Designing a minibinder against a Pseudomonas phosphopantetheine-binding protein

The target is a phosphopantetheine-binding protein from Pseudomonas.

Target sequence: MNTEITKRVFAIVRNHLPADSFATAFDSDTELQTLGLDSLAVAGVIVSLEETFGLRFPSQRITRQTFESVRTICAAIEDLVVAASAASQP

Starting binder sequence: NSSHFKFFNLIPDEELIKLYRKFKPKAGEDKKEEEELREELKKVIKKYGDFSEKEIDEIVDEFKKYIKKN

Folding the sequences together gives this model.
Amino acid sequence: MNTEITKRVFAIVRNHLPADSFATAFDSDTELQTLGLDSLAVAGVIVSLEETFGLRFPSQRITRQTFESVRTICAAIEDLVVAASAASQP
Amino acid sequence: NSSHFKFFNLIPDEELIKLYRKFKPKAGEDKKEEEELREELKKVIKKYGDFSEKEIDEIVDEFKKYIKKN
Repeated sequence: MNTEITKRVFAIVRNHLPADSFATAFDSDTELQTLGLDSLAVAGVIVSLEETFGLRFPSQRITRQTFESVRTICAAIEDLVVAASAASQP
Repeated sequence: NSSHFKFFNLIPDEELIKLYRKFKPKAGEDKKEEEELREELKKVIKKYGDFSEKEIDEIVDEFKKYIKKN
């Protein structure tokens, strides 16, 4: 569950990082701003996540805290997936 | 590294996301779509600074390149 979301989020985030961040150690807890993920790249990550997971980030979740790390991004996605599943139950 | 990319840090994240969402599906379409993007982004640029037309063109070009690539 978390592993599949985490793998996809890592791939999307890596796609938006500067090439020179490649040599830097990078895990779920790494602060993405220190890797060079700027505001335009965050916007790109958000749109890619929405496309990948078939969801839309509400304005309240578009905050620095949400996109601080892969871990915080994954937590937000899990919450949105759970909320969408609950809404669609008959 | 260094560049006009720092301008995008001045835009509220929500506003930048709305522009990205709107124009990413249109990236690589005709000149009408490019002009619409330029006008919308120019309005946002002017809200957050006093930029020359040349600076505005550079910022628009960087945004356009980024959304087409990604």

All structures and outcomes here are computed predictions, plausible but unchecked by experiment.

Which way does binding move if we swap the binder's Phe8 to Ile, Asp13 to Asn and Arg21 to His? Phe8 rests on target Leu40, and Asp13 grazes target Ser39 and Ile62. Arg21 forms a salt bridge with target Glu50, hydrogen-bonds to the backbone of target Phe57 and lies against the like-charged target Arg56.

Downward: predicted binding deteriorates, and the starting design remains the running best. The variant cannot be placed reliably, but a shorter, mostly neutral histidine would plausibly miss arginine's polar partners.

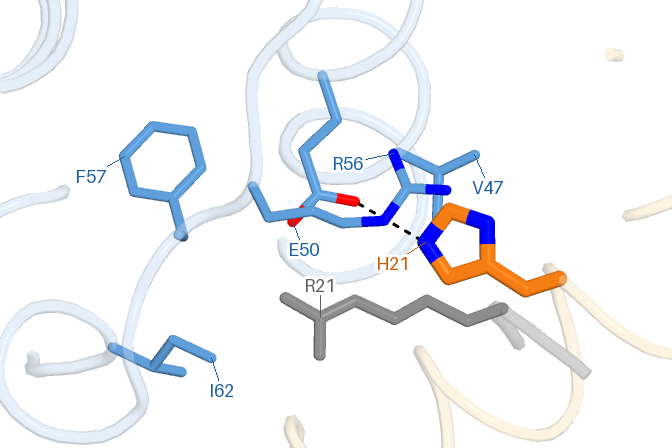
Arg21 to His near target Glu50, Arg56 and Phe57, with the old side chain gray, the new one orange and target residues blue. Only one of the repeated predictions is pictured each time, with dashes for its possible hydrogen bonds; a bond that most other predictions lack is treated as absent in the text.

Is swapping the binder's Phe5 to Leu better, worse or a tie? This ring in the first helix leans on target Leu40.

A predicted tie, so Phe5 stays. The leucine lies against target Asp38 instead, which suggests that the ring's contact is dispensable.

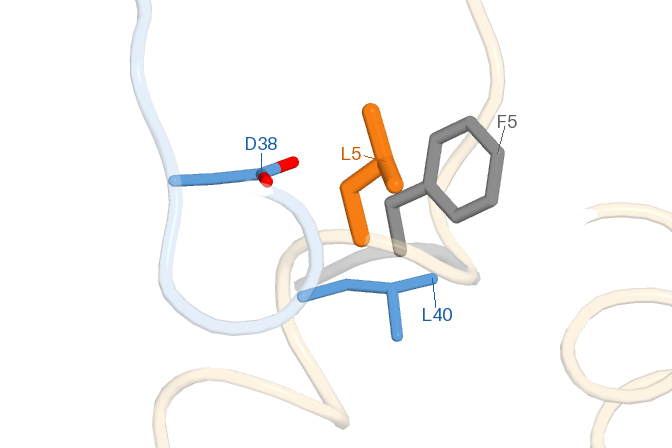
Phe5 to Leu beside target Asp38 and Leu40.

What do Phe5 to Tyr, Phe8 to Tyr and Glu14 to Leu do together? Both binder rings touch target Leu40, while Glu14, in the second helix, hydrogen-bonds to target Ser59.

They leave predicted binding about unchanged, and none is kept. Tyr5 only brushes target Asp38, Tyr8 stays on target Leu40, and Leu14 meets target Ser59 and Ile62. Binder Asp13 gains a hydrogen bond to target Ser39, while binder Asn9 and Tyr66 lose theirs to target Ser39 and His16, respectively. Gains and losses may cancel.

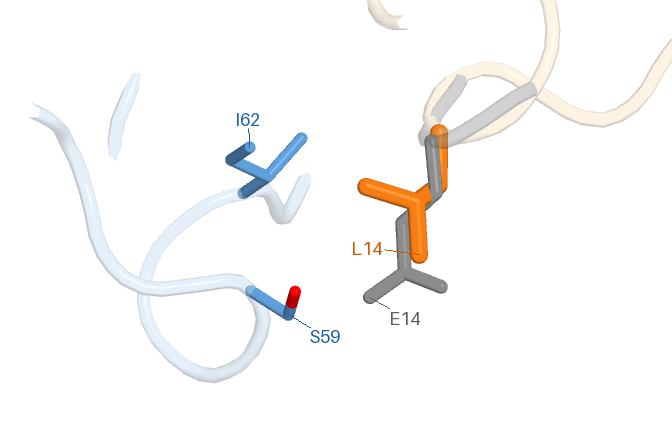
Glu14 to Leu beside target Ser59 and Ile62.

Where does binding go with Asn1 to Lys, Asp13 to Gln and Leu16 to Arg? Binder Asn1 has no lasting target contact and Asp13 only slight ones, while Leu16 sits against target Ser39, Leu40 and Ala43.

It falls in the prediction, and the swaps are dropped. No dependable bound arrangement emerges. A charge forced onto a largely nonpolar patch is a reasonable suspect, though Arg16 is not tested alone.

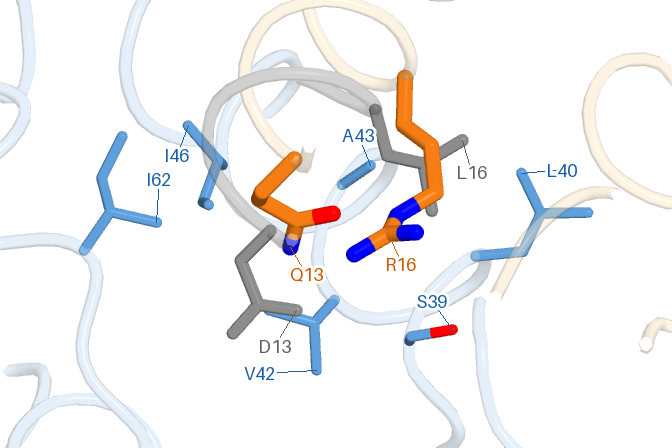
Asp13 to Gln and Leu16 to Arg near target Ser39, Leu40, Ala43 and Ile62.

How would you rate Phe5 to Arg, which puts a positive charge where the binder's ring touches target Leu40?

Better, by prediction, and Arg5 enters the running best. It forms a salt bridge with target Asp38, although binder Leu16 loses touch with target Leu40. Leucine reaches the same aspartate without benefit, so the complementary charge probably supplies the gain.

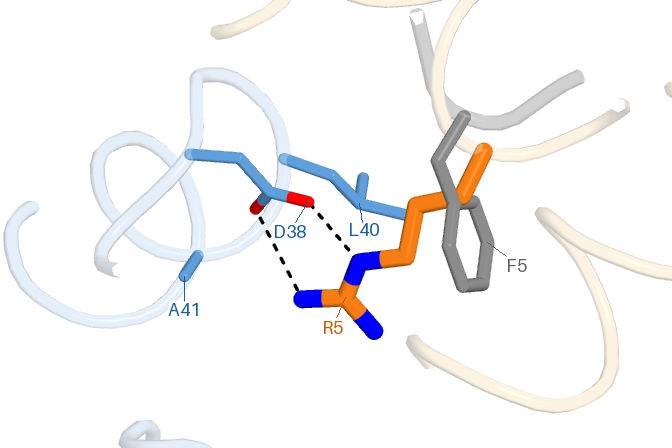
Phe5 to Arg beside target Asp38, Leu40 and Ala41.

What is the effect of Leu16 to Met, Tyr20 to Ile and Lys24 to Asn, all in the binder's second helix? Leu16 touches target Ser39 and Ala43, Tyr20 covers target Leu40, Ala43, Gly44 and Val47, and Lys24 forms a salt bridge with target Glu51.

They greatly impair predicted binding and are discarded. With no trustworthy complex to inspect, we can only infer that reshaping the nonpolar contacts while removing a charge pair disturbs too much.

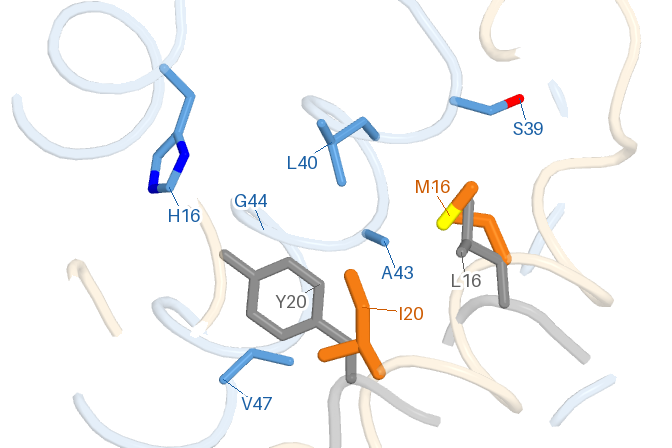
Tyr20 to Ile and Leu16 to Met near target Ser39, Leu40, Ala43 and Val47.

In which direction do Arg5 to Phe and Arg21 to Lys take binding? Binder Arg5 pairs with target Asp38, and Arg21 engages target Glu50, Arg56 and Phe57.

Steeply downward in the prediction, so both arginines stay. Phe5 touches target Asp38 without a salt bridge. Lys21 keeps the bridge to target Glu50 and meets target Val47, but loses arginine's other contacts, and binder Leu16 and Tyr20 lose some packing. Undoing the earlier gain likely explains only part of so large a fall. Arginine's branched tip may matter because it holds a carboxylate and a backbone carbonyl at once.

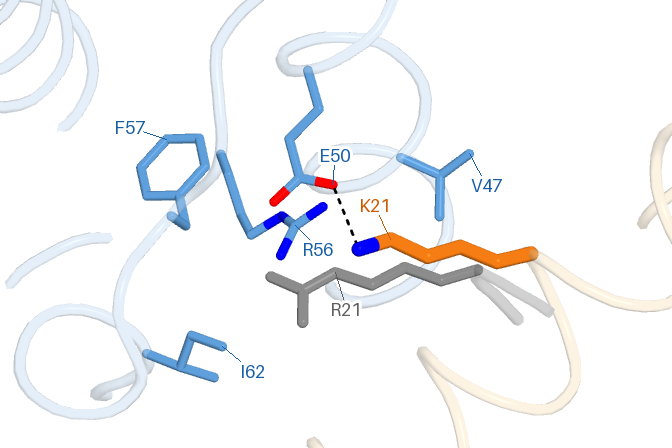
Arg21 to Lys near target Val47, Glu50, Arg56 and Phe57.

Better, worse or a tie for Phe63 to Tyr? This ring reaches from the binder's fourth helix to target Leu40.

Far worse, as computed, and Phe63 is retained. Tyrosine still touches the same leucine, so the contacts do not explain the result. Perhaps its hydroxyl is buried without a partner.

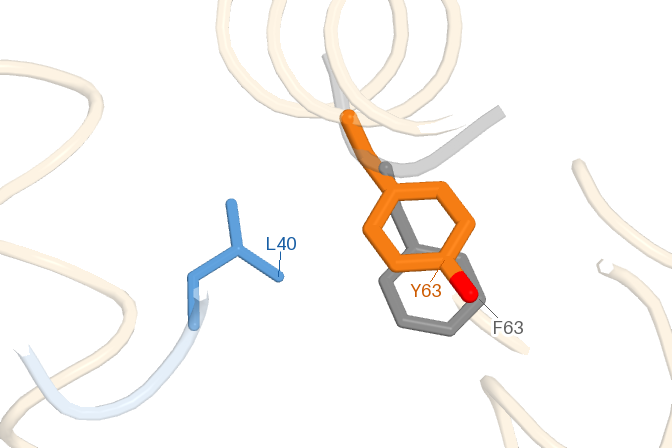
Phe63 to Tyr beside target Leu40.

What happens with Tyr20 to Trp, Arg21 to Ile and Tyr66 to Met? Binder Tyr20 spans the target helix from Leu40 to Val47, Arg21 holds target Glu50 and Phe57, and Tyr66 touches target Leu40 and hydrogen-bonds to target His16.

Predicted binding is severely impaired, and nothing carries forward. The binder finds no convincing placement. Ile21 and Met66 cannot reproduce the old polar bonds, and Trp20 may crowd the target helix, so any of them could contribute.

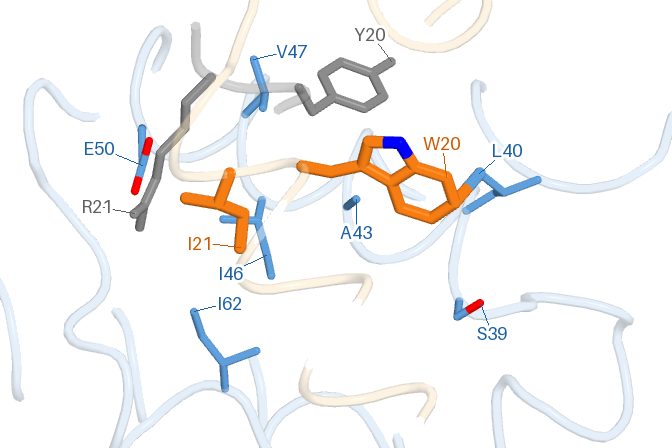
Tyr20 to Trp and Arg21 to Ile near target Leu40, Ala43, Val47 and Glu50.

Does Asp13 to Leu move binding up or down? The binder's aspartate only skims target Ser39 and Ile62.

Neither: predicted binding stays about level, and the running best stands. Leu13 settles against target Val42 and Ile62. A nonpolar side chain suits those neighbours, but the added contact seems insufficient by itself.

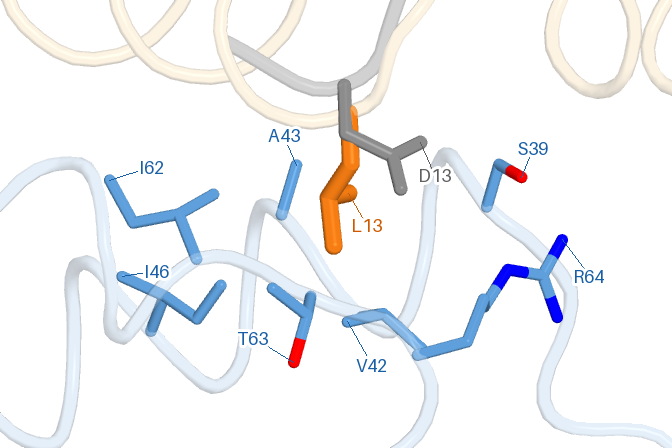
Asp13 to Leu near target Ser39, Val42, Ile62 and Thr63.

What verdict would you give Leu16 to Gln with Tyr20 to Arg? Both binder residues touch target Ala43, with Leu16 also on target Ser39 and Tyr20 on target Leu40, Gly44 and Val47.

Far worse in the prediction, and both are rejected. The bound geometry is uncertain, but this mostly nonpolar surface probably offers polar groups little in return for the water they must shed.

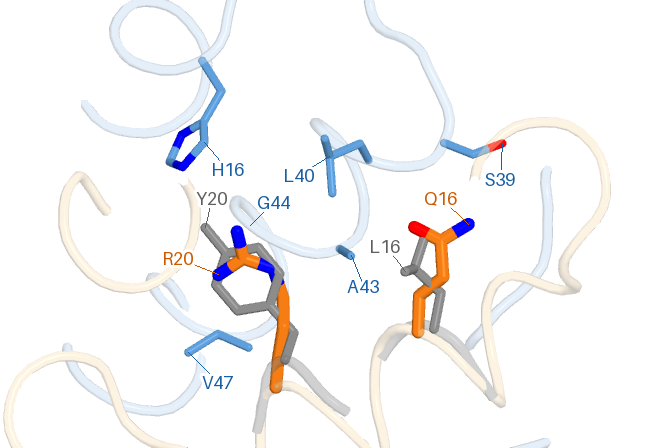
Tyr20 to Arg and Leu16 to Gln near target Ser39, Leu40, Ala43 and Val47.

What does Tyr20 to Leu do alone, taking the binder's ring off target Leu40, Ala43, Gly44 and Val47?

It leaves modelled binding essentially unchanged, so Tyr20 stays. Leucine keeps all those contacts except target Gly44, which binder Tyr66 picks up, and binder Leu16 regains target Leu40. Nonpolar coverage seems to matter more here than an aromatic ring.

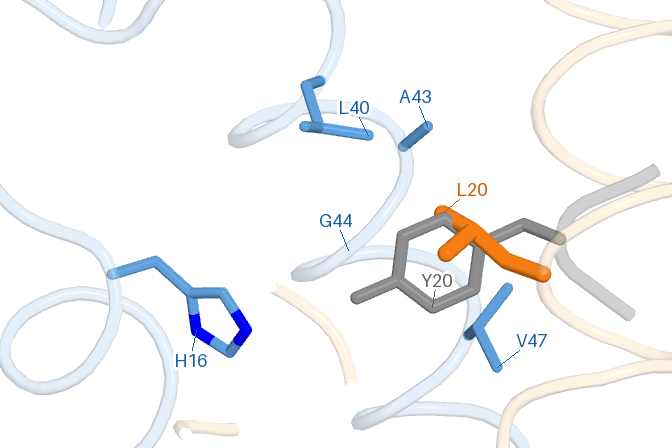
Tyr20 to Leu beside target Leu40, Ala43, Gly44 and Val47.

Which way does binding shift when Asp13 to Leu comes with Ile17 to Val? Binder Asp13 lightly touches target Ser39 and Ile62, and Ile17, a helical turn along, sits among target Ala43, Ile46 and Ile62.

Upward: predicted binding improves, and both swaps join the running best. Val17 keeps isoleucine's partners, Leu13 reaches target Val42, Ile62 and Thr63, and binder Glu14 gains contact with target Ile62. Since Leu13 alone ties, the smaller valine appears to make the difference, either by itself or by letting the leucine seat more closely.

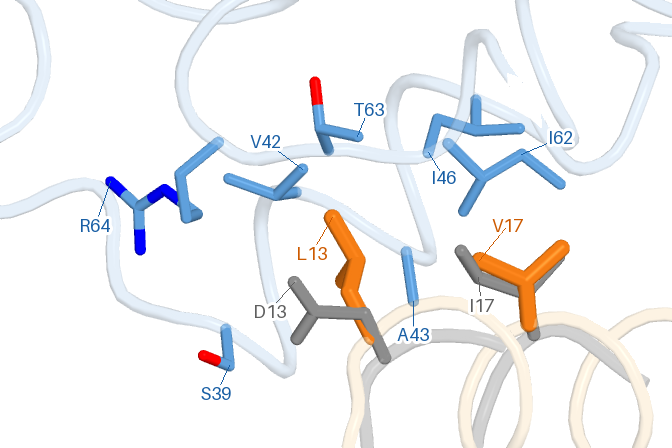
Asp13 to Leu and Ile17 to Val near target Val42, Ala43, Ile46, Ile62 and Thr63.

Is Tyr20 to Phe with Asn70 to Asp better, worse or a tie? Binder Tyr20 covers the patch around target Ala43, and the binder's terminal Asn70 rests on target His16.

Worse, by prediction, and neither is kept. Phe20 preserves tyrosine's contacts, Asp70 makes a backbone hydrogen bond with target Asn15 in place of its old contact, and binder Leu13 adds target Ala43. These contacts give no clear cause. Leucine's earlier tie suggests that position 20 can do without a hydroxyl, which casts some suspicion on the new charge.

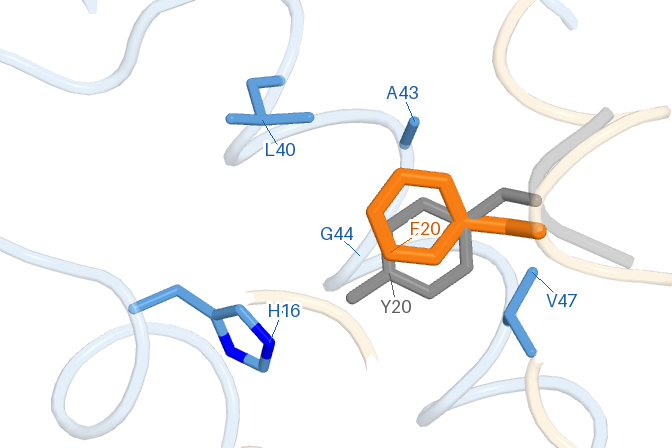
Tyr20 to Phe near target His16, Leu40, Ala43 and Val47.

How does Lys24 to Met affect binding? The binder's lysine lies along target Glu51 and forms a salt bridge with it.

It impairs predicted binding and is set aside. Methionine touches target Val47 and Glu51 but cannot pair with a charge, and binder Tyr20 slips off target Leu40. The extra packing apparently fails to repay the lost bridge.

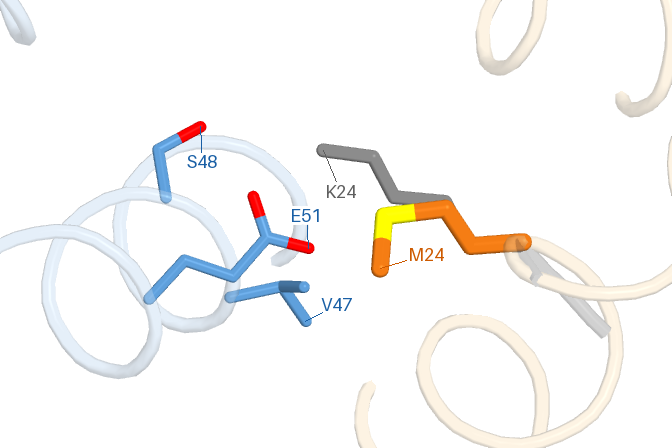
Lys24 to Met beside target Val47, Ser48 and Glu51.

Where do Lys24 to Arg, Pro25 to Lys and Lys64 to Val send binding? Binder Lys24 pairs with target Glu51, while Pro25 and Lys64, in the binder's second and fourth helices, make no persistent target contact.

Upward: computed binding improves, and all three enter the running best. Arg24 keeps the salt bridge and adds target Val47, while Lys25 and Val64 stay off the interface. Binder Leu13 gains target Ser39, and binder Tyr66 loses target Ala41. Arginine may help by combining charge with packing, and removing proline may steady the helix, but the credit cannot be divided.

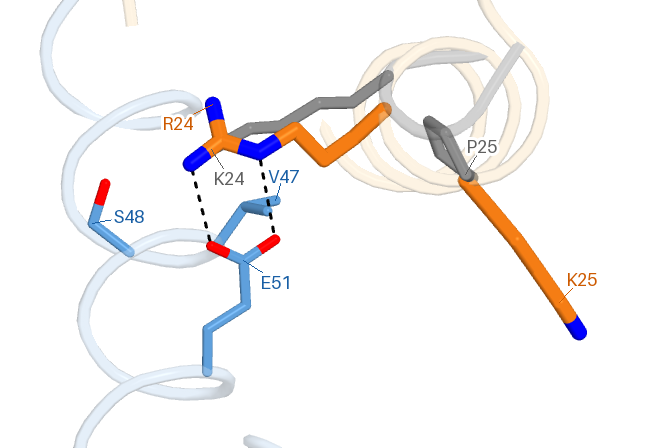
Lys24 to Arg and Pro25 to Lys, shown with target Val47, Ser48 and Glu51.

How would you call Arg5 to Leu, Asn9 to Asp and Tyr66 to Phe? Binder Arg5 pairs with target Asp38, Asn9 hydrogen-bonds to target Ser39, and Tyr66 to target His16. Arg5 and Tyr66 also touch target Leu40.

Worse, as predicted, so the running best holds. Leu5 hardly reaches the old partners, while Asp9 keeps its hydrogen bonds. Phe66 touches target His16, Leu40 and Ala41 but makes no hydrogen bond. The lost salt bridge is a likely contributor, given its apparent value earlier, though the other swaps may share the cost.

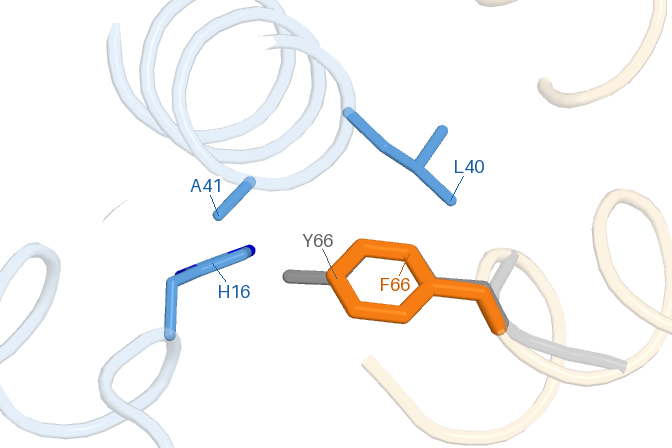
Tyr66 to Phe beside target His16, Leu40 and Ala41.

The overall best design carries Phe5 to Arg, Asp13 to Leu, Ile17 to Val, Lys24 to Arg, Pro25 to Lys and Lys64 to Val. It is predicted to bind far better than the start, and its interface is modelled with confidence.

Final binder sequence: NSSHRKFFNLIPLEELVKLYRKFRKKAGEDKKEEEELREELKKVIKKYGDFSEKEIDEIVDEFVKYIKKN

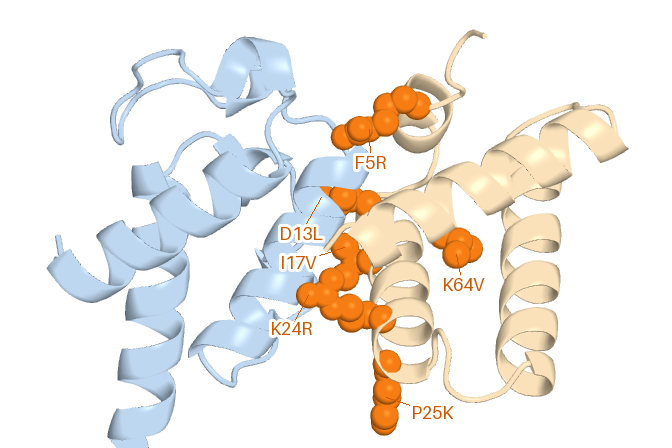
The whole final complex, with the target pale blue, the binder pale orange and side chains that differ from the start as orange spheres.

So what does this target want? The predictions favor a nonpolar centre over the target's Leu40, Val42, Ala43, Ile46, Val47 and Ile62. The binder supplies it with Phe8, Leu16, Phe63, the pairing of Leu13 with Val17, and tyrosine or leucine at position 20.

Around that centre, they favor binder arginines at 5, 21 and 24, facing target Asp38, Glu50 and Glu51, respectively. The best design also keeps hydrogen bonds from its Asn9, Glu14 and Tyr66 to target Ser39, Ser59 and His16, though none is tested alone. The predictions argue against removing those positive charges or adding a hydroxyl to binder Phe63. Less directly, because the swaps come in groups, they also discourage replacing binder Arg21, even with lysine, or putting strongly polar side chains at binder positions 16 and 20.